The target is an ArsR family transcriptional regulator from Desulfobulbaceae.

Target sequence: MRIYDLVMKDIADILKGLSEEVRLRLLLLLHRHGELCVCELIGALGLPQSTISRHLAYLKHSGWVTGSRRGAWMHYRLAPNPEPLRREILSALAGEAKNRAEVQQDEVNLALYLQNKTNQERCR

Starting antibody Fv, numbered sequentially along each chain: VH: DVQLQESGPSLVKPSQTLSLTCSVTGDSVRIGEWSWIRKFPGNRLEYMGYVDLLDDTYYNPSLKSRISITRDTSKNQYYLDLNSVTTEDTATYYCANGTLEYWGQGTLVTVSA VL: DIVLTQSPATLSVTPGNSVSLSCRASQSINVMLHWYQQKSHESPRLLIKYASIRASGIPSRFSGSGSGTDFTLSINSVETEDFGMYFCQQDNNEPLTFGGGTKLEIK

Predicted complex (target, then binder):
Amino acid sequence: MRIYDLVMKDIADILKGLSEEVRLRLLLLLHRHGELCVCELIGALGLPQSTISRHLAYLKHSGWVTGSRRGAWMHYRLAPNPEPLRREILSALAGEAKNRAEVQQDEVNLALYLQNKTNQERCR
Amino acid sequence: DVQLQESGPSLVKPSQTLSLTCSVTGDSVRIGEWSWIRKFPGNRLEYMGYVDLLDDTYYNPSLKSRISITRDTSKNQYYLDLNSVTTEDTATYYCANGTLEYWGQGTLVTVSA
Amino acid sequence: DIVLTQSPATLSVTPGNSVSLSCRASQSINVMLHWYQQKSHESPRLLIKYASIRASGIPSRFSGSGSGTDFTLSINSVETEDFGMYFCQQDNNEPLTFGGGTKLEIK
């Protein structure tokens, strides 16, 4: 990484990646849980698959997450070794978000989804 | 499957540092949060703290000046150091993931002269 | 710190009977209350998440209820494998805290 890599447009693009409620919620789930498959993220947020996939693609393109295929399933995680700006933003968001009702509800919904996972539900 | 296993000494003298290792398989300590919990004689459980993927830490205020939790992503391990122990630190120590769903088997550490 | 008070401290039951275990929080924790079982010489096992959601693989005879400050773990038709310690735990506020436990023992 070049010392001069981040011009003001790059900083703006990093922040724009987080300027959507859905994307903030996806990041916070990944921060807490490490790695989740796309079906688990859909179950947690209760939004259409196309919406979740579009926001994950945006987060991937903007450098916030990485995806990998594990067998038949796509899994997502926070991008490893974030640069200092992303690191500080993530730390601040994680600290702030723990008290938010929307985040608590996403965690409850994820738990409900996982309760049924052993009952033949699968991440597609 | 995620598995965690504690290792370290079973006996530590007062005033020394208690150092434990948690070895993780089936998951990576590079992501998520990784916790330590202890259980005192008499069945009282205490959450001690965690280290996360950014090397940010949370420490229970009751332990803040004595506790350090760190990780080594190349070995897929994370560690507990508890300084200046007393006999009151005698407990079974557990490592666990951040959601406290997966726990190690626990290791009894006795602090005595 | 949020104090979780579990009662009774010890509960003696004949297998086949049903029991309820209580956990009371010192202030509202919404539904951010979890239940664990710990048998002798074993690590804690997560039973119930978020007051009422069974963890994976937990038999349906275990159920949880409550919100705010008062929470209950119910075991319908206790089996011999159910004897041991039961702990509640909250993660609404840091530090995370545990209740003092209820020992479920054979009558």
């Amino acid at each position: 990484m070049r010392i001069y890599d981040l011009v003001m447009k790059d900083i703006a693009d990093i922040l724009k990646g987080l300027s959507e409620e859905v994307r903030l919620r996806l990041l916070l789930l990944l921060h807490r849980h490490g790695e989740l498959c796309v079906c688990e993220l859909i179950g947690a947020l209760g939004l259409p698959q196309s919406t979740i996939s579009r926001h994950l693609a945006y987060l991937k393109h903007s450098g916030w997450v990485t995806g990998s295929r594990r067998g038949a399933w796509m899994h997502y995680r926070l991008a490893p070794n974030p640069e200092p700006l992303r690191r500080e933003i993530l730390s601040a968001l994680a600290g702030e978000a723990k008290n938010r009702a929307e985040v608590q509800q996403d965690e409850v919904n994820l738990a409900l989804y996982l309760q049924n996972k052993t009952n033949q539900e699968r991440c597609r | 499957d995620v598995q965690l296993q504690e290792s370290g000494p079973s006996l530590v003298k007062p005033s020394q540092t208690l150092s434990l290792t948690c070895s993780v398989t089936g998951d990576s300590v590079r992501i998520g949060e990784w916790s330590w919990i202890r259980k005192f004689p008499g069945n009282r459980l205490e959450y001690m703290g965690y280290v996360d993927l950014l090397d940010d830490t949370y420490y229970n205020p009751s332990l803040k000046s004595r506790i350090s939790i760190t990780r080594d992503t190349s070995k897929n391990q994370y560690y507990l150091d508890l300084n200046s122990v007393t006999t009151e630190d005698t407990a079974t120590y557990y490592c666990a993931n951040g959601t406290l769903e997966y726990w190690g088997q626990g290791t009894l550490v006795t602090v005595s002269a | 710190d949020i104090v979780l008070t579990q009662s009774p401290a010890t509960l003696s039951v004949t297998p086949g009977n049903s029991v309820s275990l209580s956990c009371r929080a010192s202030q509202s924790i919404n539904v951010m209350l979890h239940w664990y079982q710990q048998k002798s010489h074993e690590s804690p096992r997560l039973l119930i998440k978020y007051a009422s959601i069974r963890a994976s693989g937990i038999p349906s005879r275990f159920s949880g209820s409550g919100s705010g400050t008062d929470f209950t773990l119910s075991i319908n038709s206790v089996e011999t494998e159910d004897f041991g310690m039961y702990f509640c735990q909250q993660d609404n506020n840091e530090p995370l805290t545990f209740g003092g436990g209820t020992k479920l023992e054979i009558k």

All structures and effects on binding here are computational predictions, not measurements.

## VL M32->Q

Problem: VL M32, in CDR-L1, packs against target Q104. How does VL M32->Q change predicted affinity?

Solution: It falls sharply. The complex cannot be modelled reliably, so no contacts explain the drop. The starting design remains the incumbent, the best so far.

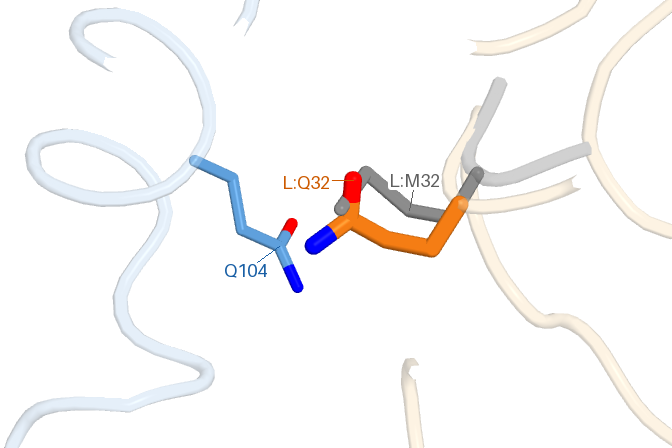
VL M32->Q beside target Q104, with the old side chain gray, the new one orange and the target blue. Dashes in these pictures mark polar contacts in a single prediction; the text counts only contacts that most of the models share.

## VH L53->G + VL M32->F

Problem: VH L53 rests against target H31 and L78, and VL M32 against Q104. Is my colleague right that this variant binds more poorly than the incumbent?

Solution: Yes, predicted binding is far weaker, with no trustworthy structure. Glycine removes a hydrophobic side chain and phenylalanine adds rigid bulk; either could be responsible.

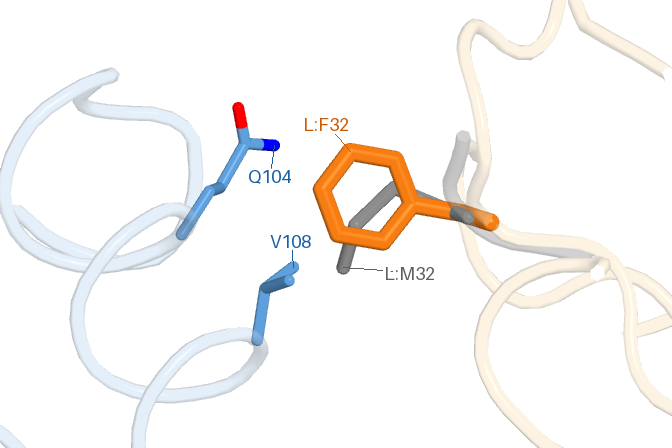
VL M32->F near target Q104 and V108.

## VH Y50->D + VL I53->L

Problem: VH Y50 hydrogen-bonds to target K98, while VL I53 lies against A111, L112 and Q115. Would these mutations help or hurt?

Solution: They hurt badly in the prediction, leaving the binder's placement uncertain. Aspartate may be too short to reach the lysine, or leucine's different branching may suit the helix poorly.

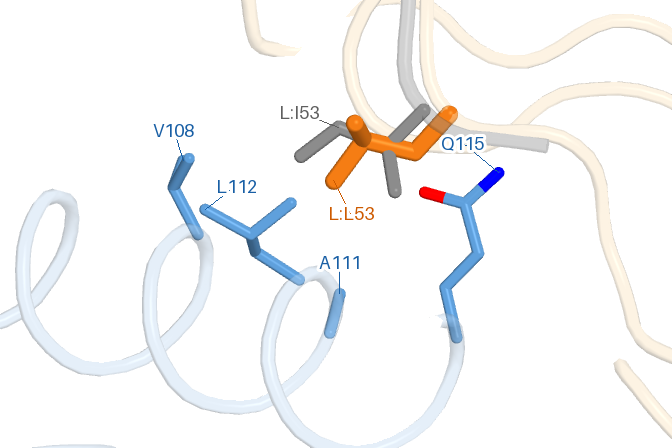
VL I53->L with target V108, A111, L112 and Q115.

## VL R54->E

Problem: VL R54, in CDR-L2, hydrogen-bonds through its backbone to target Q115. I'm considering ordering VL R54->E. Does it bind better or worse?

Solution: Much worse, by prediction, and again without a dependable model. Glutamate could make the same backbone bond, so the charge reversal is a plausible cause.

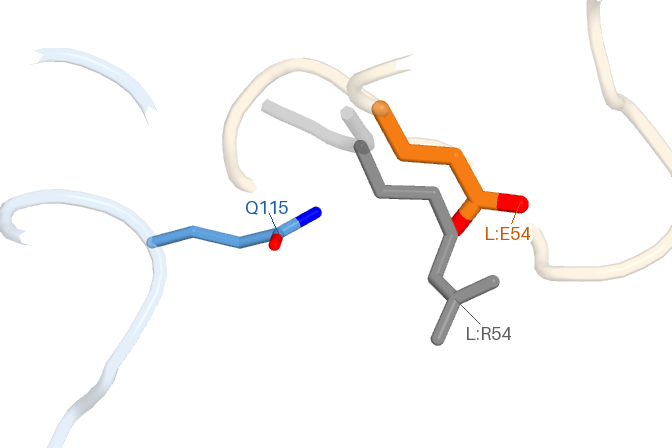
VL R54->E beside target Q115.

## VH G32->A + VL R54->Y

Problem: VH G32 grazes target H31, R32 and G34, and VL R54 has its backbone bond to Q115. What happens to predicted affinity?

Solution: It rises, making this the incumbent. VL Y54 keeps the bond and adds packing against Q115. VH A32 also brushes target H33, and VH T99 settles against target R32. A snugger fit may explain the gain, though neither mutation is tested alone.

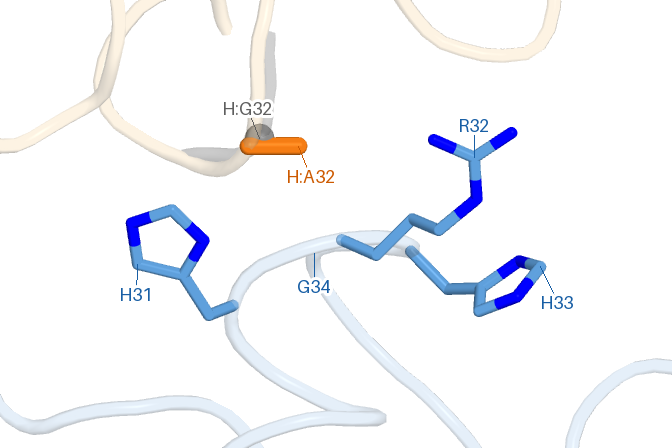
VH G32->A with target H31, R32, H33 and G34.

## VH T99->S

Problem: VH T99, in CDR-H3, now leans on target R32. My colleague thinks VH T99->S weakens binding. Is that true?

Solution: No, predicted binding is comparable, and the incumbent stays. Serine makes no lasting contact, while VL E94 gains packing against target K98. Threonine's contact seems to contribute little.

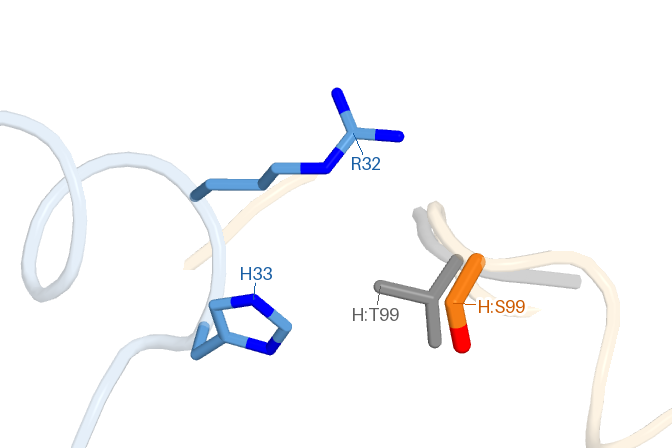
VH T99->S near target R32 and H33.

## VH T99->Y + VL D91->S

Problem: Both residues meet target R32, VH T99 by packing and VL D91 by a salt bridge. Would this pair help or hurt?

Solution: It is predicted to help and becomes the incumbent. VH Y99 packs against target R32, H33 and E107 and hydrogen-bonds to the latter two. VL S91 gives up the salt bridge and only skims target N99. Tyrosine's reach could matter, but so could removing an acid that is costly to bury.

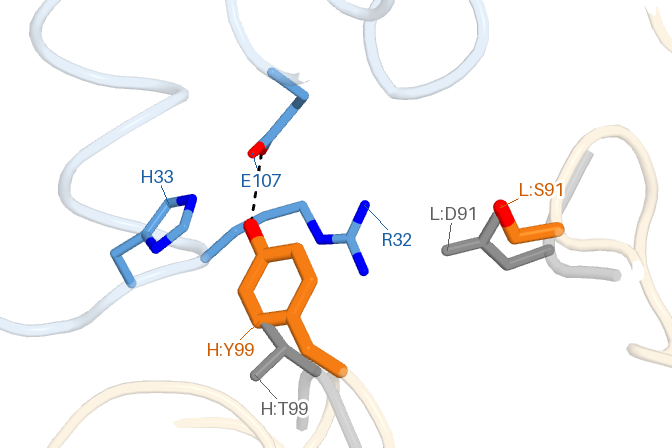
VH T99->Y + VL D91->S with target R32, H33 and E107.

## VL V31->I + VL M32->N

Problem: VL V31 just reaches target V108, and VL M32 packs against Q104. Should I order this variant in the hope of better binding?

Solution: No, predicted binding drops steeply. VL I31 packs against V108, but VL N32 hardly meets Q104. Hydrogen bonds from VL N92 to Q104 and VH Y50 to K98 disappear, as does VL K49's packing on A111. Asparagine may be too short, although isoleucine could also be shifting the loop.

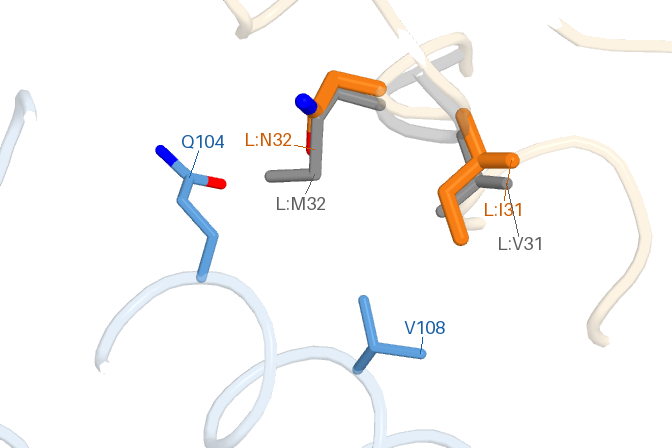
VL V31->I + VL M32->N with target Q104 and V108.

## VH D52->N + VL Y54->L

Problem: VH D52 packs against and hydrogen-bonds to target H31, and VL Y54 has a backbone bond to Q115. How does predicted affinity respond?

Solution: It holds steady, so the incumbent stands. Both new residues merely brush their partners, and VL K49 loses its packing on A111. Neither hydrogen bond appears essential.

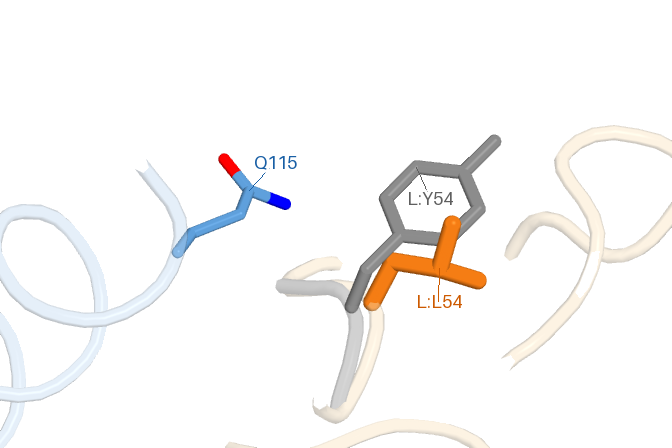
VL Y54->L beside target Q115.

## VH V29->R

Problem: VH V29, in CDR-H1, makes no consistent target contact. Is my colleague right to expect poorer binding from VH V29->R?

Solution: No, predicted binding is stronger, and this becomes the incumbent. VH R29 forms a salt bridge and a backbone-to-backbone hydrogen bond with target E35, and packs against E35 and R70. Neighboring VH R30 gains a salt bridge to target E40. Packing shifts too: VH A32 gains target R32, VH L54 trades R87 for H31, and VH I31 loses G34. Pairing with the two acids probably outweighs repulsion from R70.

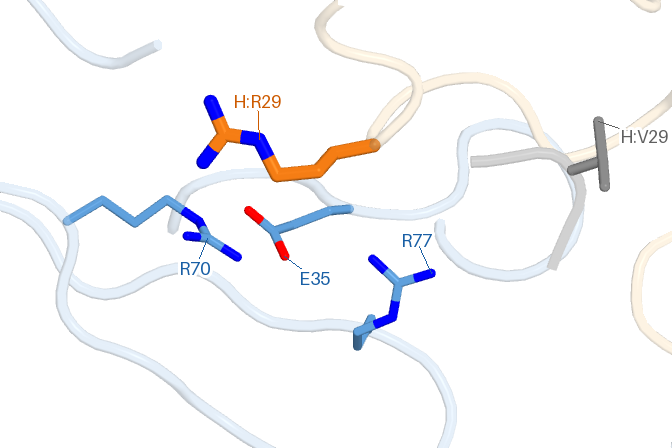
VH V29->R with target E35, R70 and R77, the old binder laid onto the new pose.

## VH Y99->T

Problem: VH Y99 contacts target R32, H33 and E107. Would going back with VH Y99->T help or hurt?

Solution: Neither, in the prediction, and the incumbent is kept. Threonine only grazes R32 and H33. VH A32 loses its packing and VH E33 its salt bridge to target K98, but the VH G98 backbone bonds to target R32, perhaps compensating.

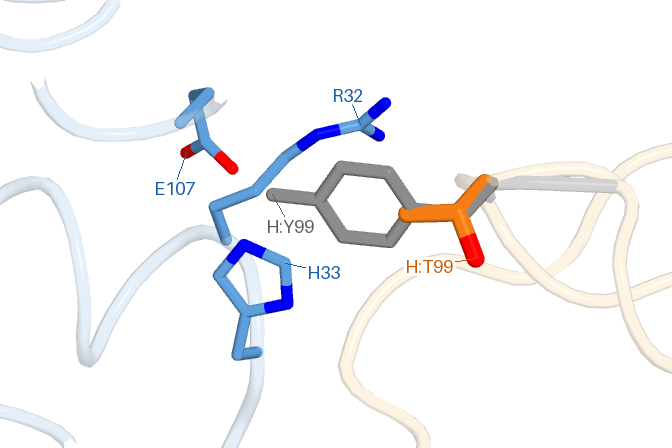
VH Y99->T with target R32, H33 and E107.

## VL S91->T

Problem: VL S91, in CDR-L3, lightly touches target N99. If I order VL S91->T, will it bind better or worse?

Solution: About the same, as modelled, so serine stays. Threonine has no persistent target contact, and the VH E33 bridge to K98 lapses. Either small, neutral side chain seems acceptable.

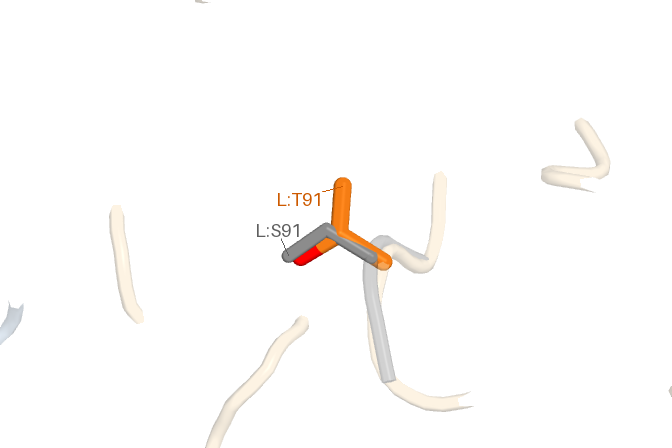
VL S91->T, with no target residue close enough to draw.

## VH Y99->E + VL M32->Q

Problem: VH Y99 spans target R32, H33 and E107, and VL M32 meets Q104. What does this pair do to predicted affinity?

Solution: It changes little, and the incumbent remains. Glutamate keeps R32 and H33 but loses E107, while VL Q32 packs against Q104. The same glutamine is very damaging in the starting design. Perhaps the improved interface absorbs the change, or the glutamate offsets it.

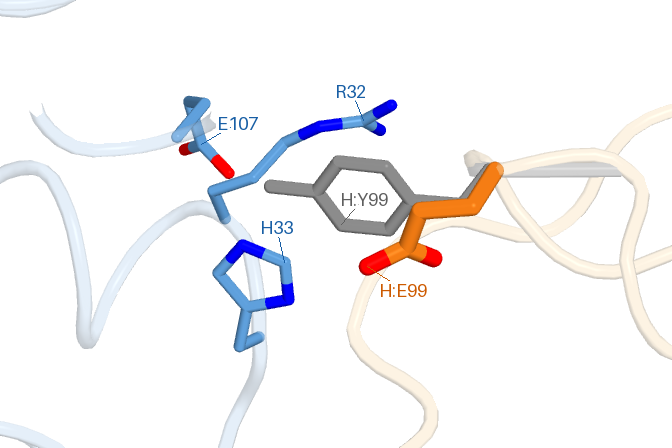
VH Y99->E with target R32, H33 and E107.

## VH Y99->Q

Problem: VH Y99 hydrogen-bonds to target H33 and E107. My colleague suspects VH Y99->Q binds more poorly. Do you agree?

Solution: No, predicted binding is similar, leaving the incumbent in place. Glutamine packs against target R32 and H33 and bonds to the R32 backbone. The link to E107 looks dispensable.

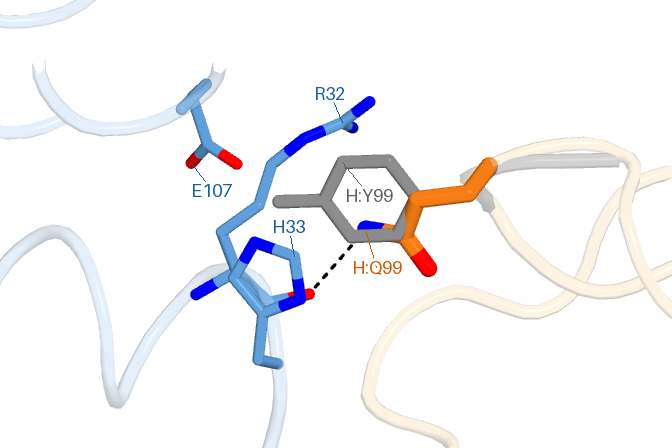
VH Y99->Q with target R32, H33 and E107.

## VL Y54->N + VL S91->T

Problem: VL Y54 packs against and bonds to target Q115, and VL S91 skims N99. Would these mutations help or hurt?

Solution: Neither is predicted, and the pair is not kept. Asparagine scarcely reaches Q115, and threonine makes no stable contact. The VL K49 packing and the VH E33 bridge to K98 are also lost, suggesting these contacts are optional.

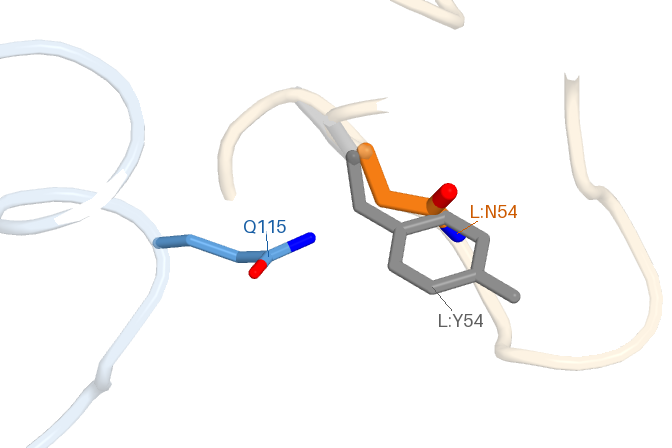
VL Y54->N beside target Q115.

## VH Y99->A

Problem: VH Y99->A removes the ring that lies against target R32, H33 and E107. Before I order it, is binding better or worse?

Solution: Predicted binding is about the same, so tyrosine stays. Alanine only brushes R32, while VL N30 gains a hydrogen bond to target Q104 and VL E94 packs against K98. The interface apparently can do without the ring.

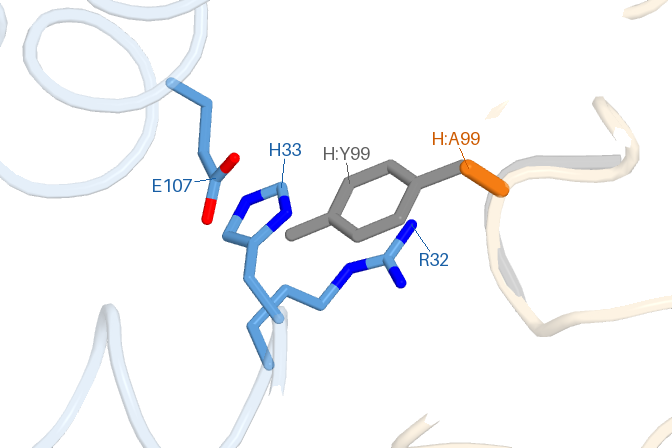
VH Y99->A with target R32, H33 and E107.

## What the target wants

The best design carries VH V29->R + VH G32->A + VH T99->Y + VL R54->Y + VL D91->S. It has a confidently modelled interface and far better predicted binding than the start.

Final sequence: VH: DVQLQESGPSLVKPSQTLSLTCSVTGDSRRIAEWSWIRKFPGNRLEYMGYVDLLDDTYYNPSLKSRISITRDTSKNQYYLDLNSVTTEDTATYYCANGYLEYWGQGTLVTVSA VL: DIVLTQSPATLSVTPGNSVSLSCRASQSINVMLHWYQQKSHESPRLLIKYASIYASGIPSRFSGSGSGTDFTLSINSVETEDFGMYFCQQSNNEPLTFGGGTKLEIK

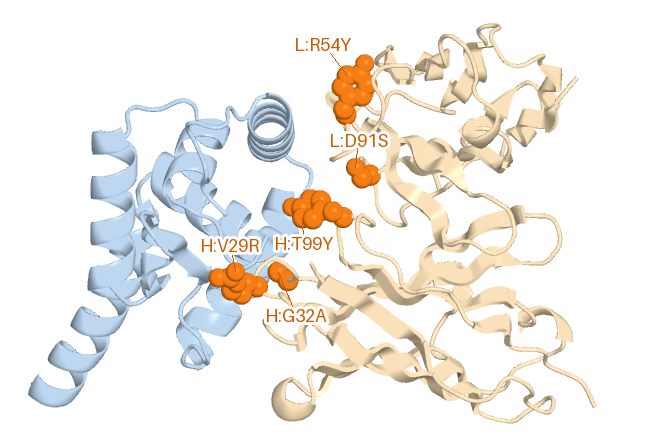
The final complex, target pale blue and binder pale orange, with side chains changed from the start as orange spheres.

The predictions favor positive charge in CDR-H1, where VH R29 and R30 pair with target E35 and E40. Arginine at VH 29 is the only gain traced to a single mutation. They also favor keeping acidic VH E33 and VL E94 by target R32 and K98, with VH Y50 bonding to K98, although the VH E33 bridge to K98 can lapse.

Hydrophobic side chains carry much of the remaining modelled interface: VH L53 and L54 around target H31 and L90, and VL Y50 and I53 along the helix from E107 to Q115. Methionine is the safest choice at VL 32, facing Q104.

VH 99 is permissive, and small neutral residues suit VL 91. VL 54 accepts tyrosine, leucine or asparagine, but the predictions argue against glutamate there. They also counsel caution over shortening VH Y50, VH L53 or VL M32, though each of those steep losses involves a second mutation.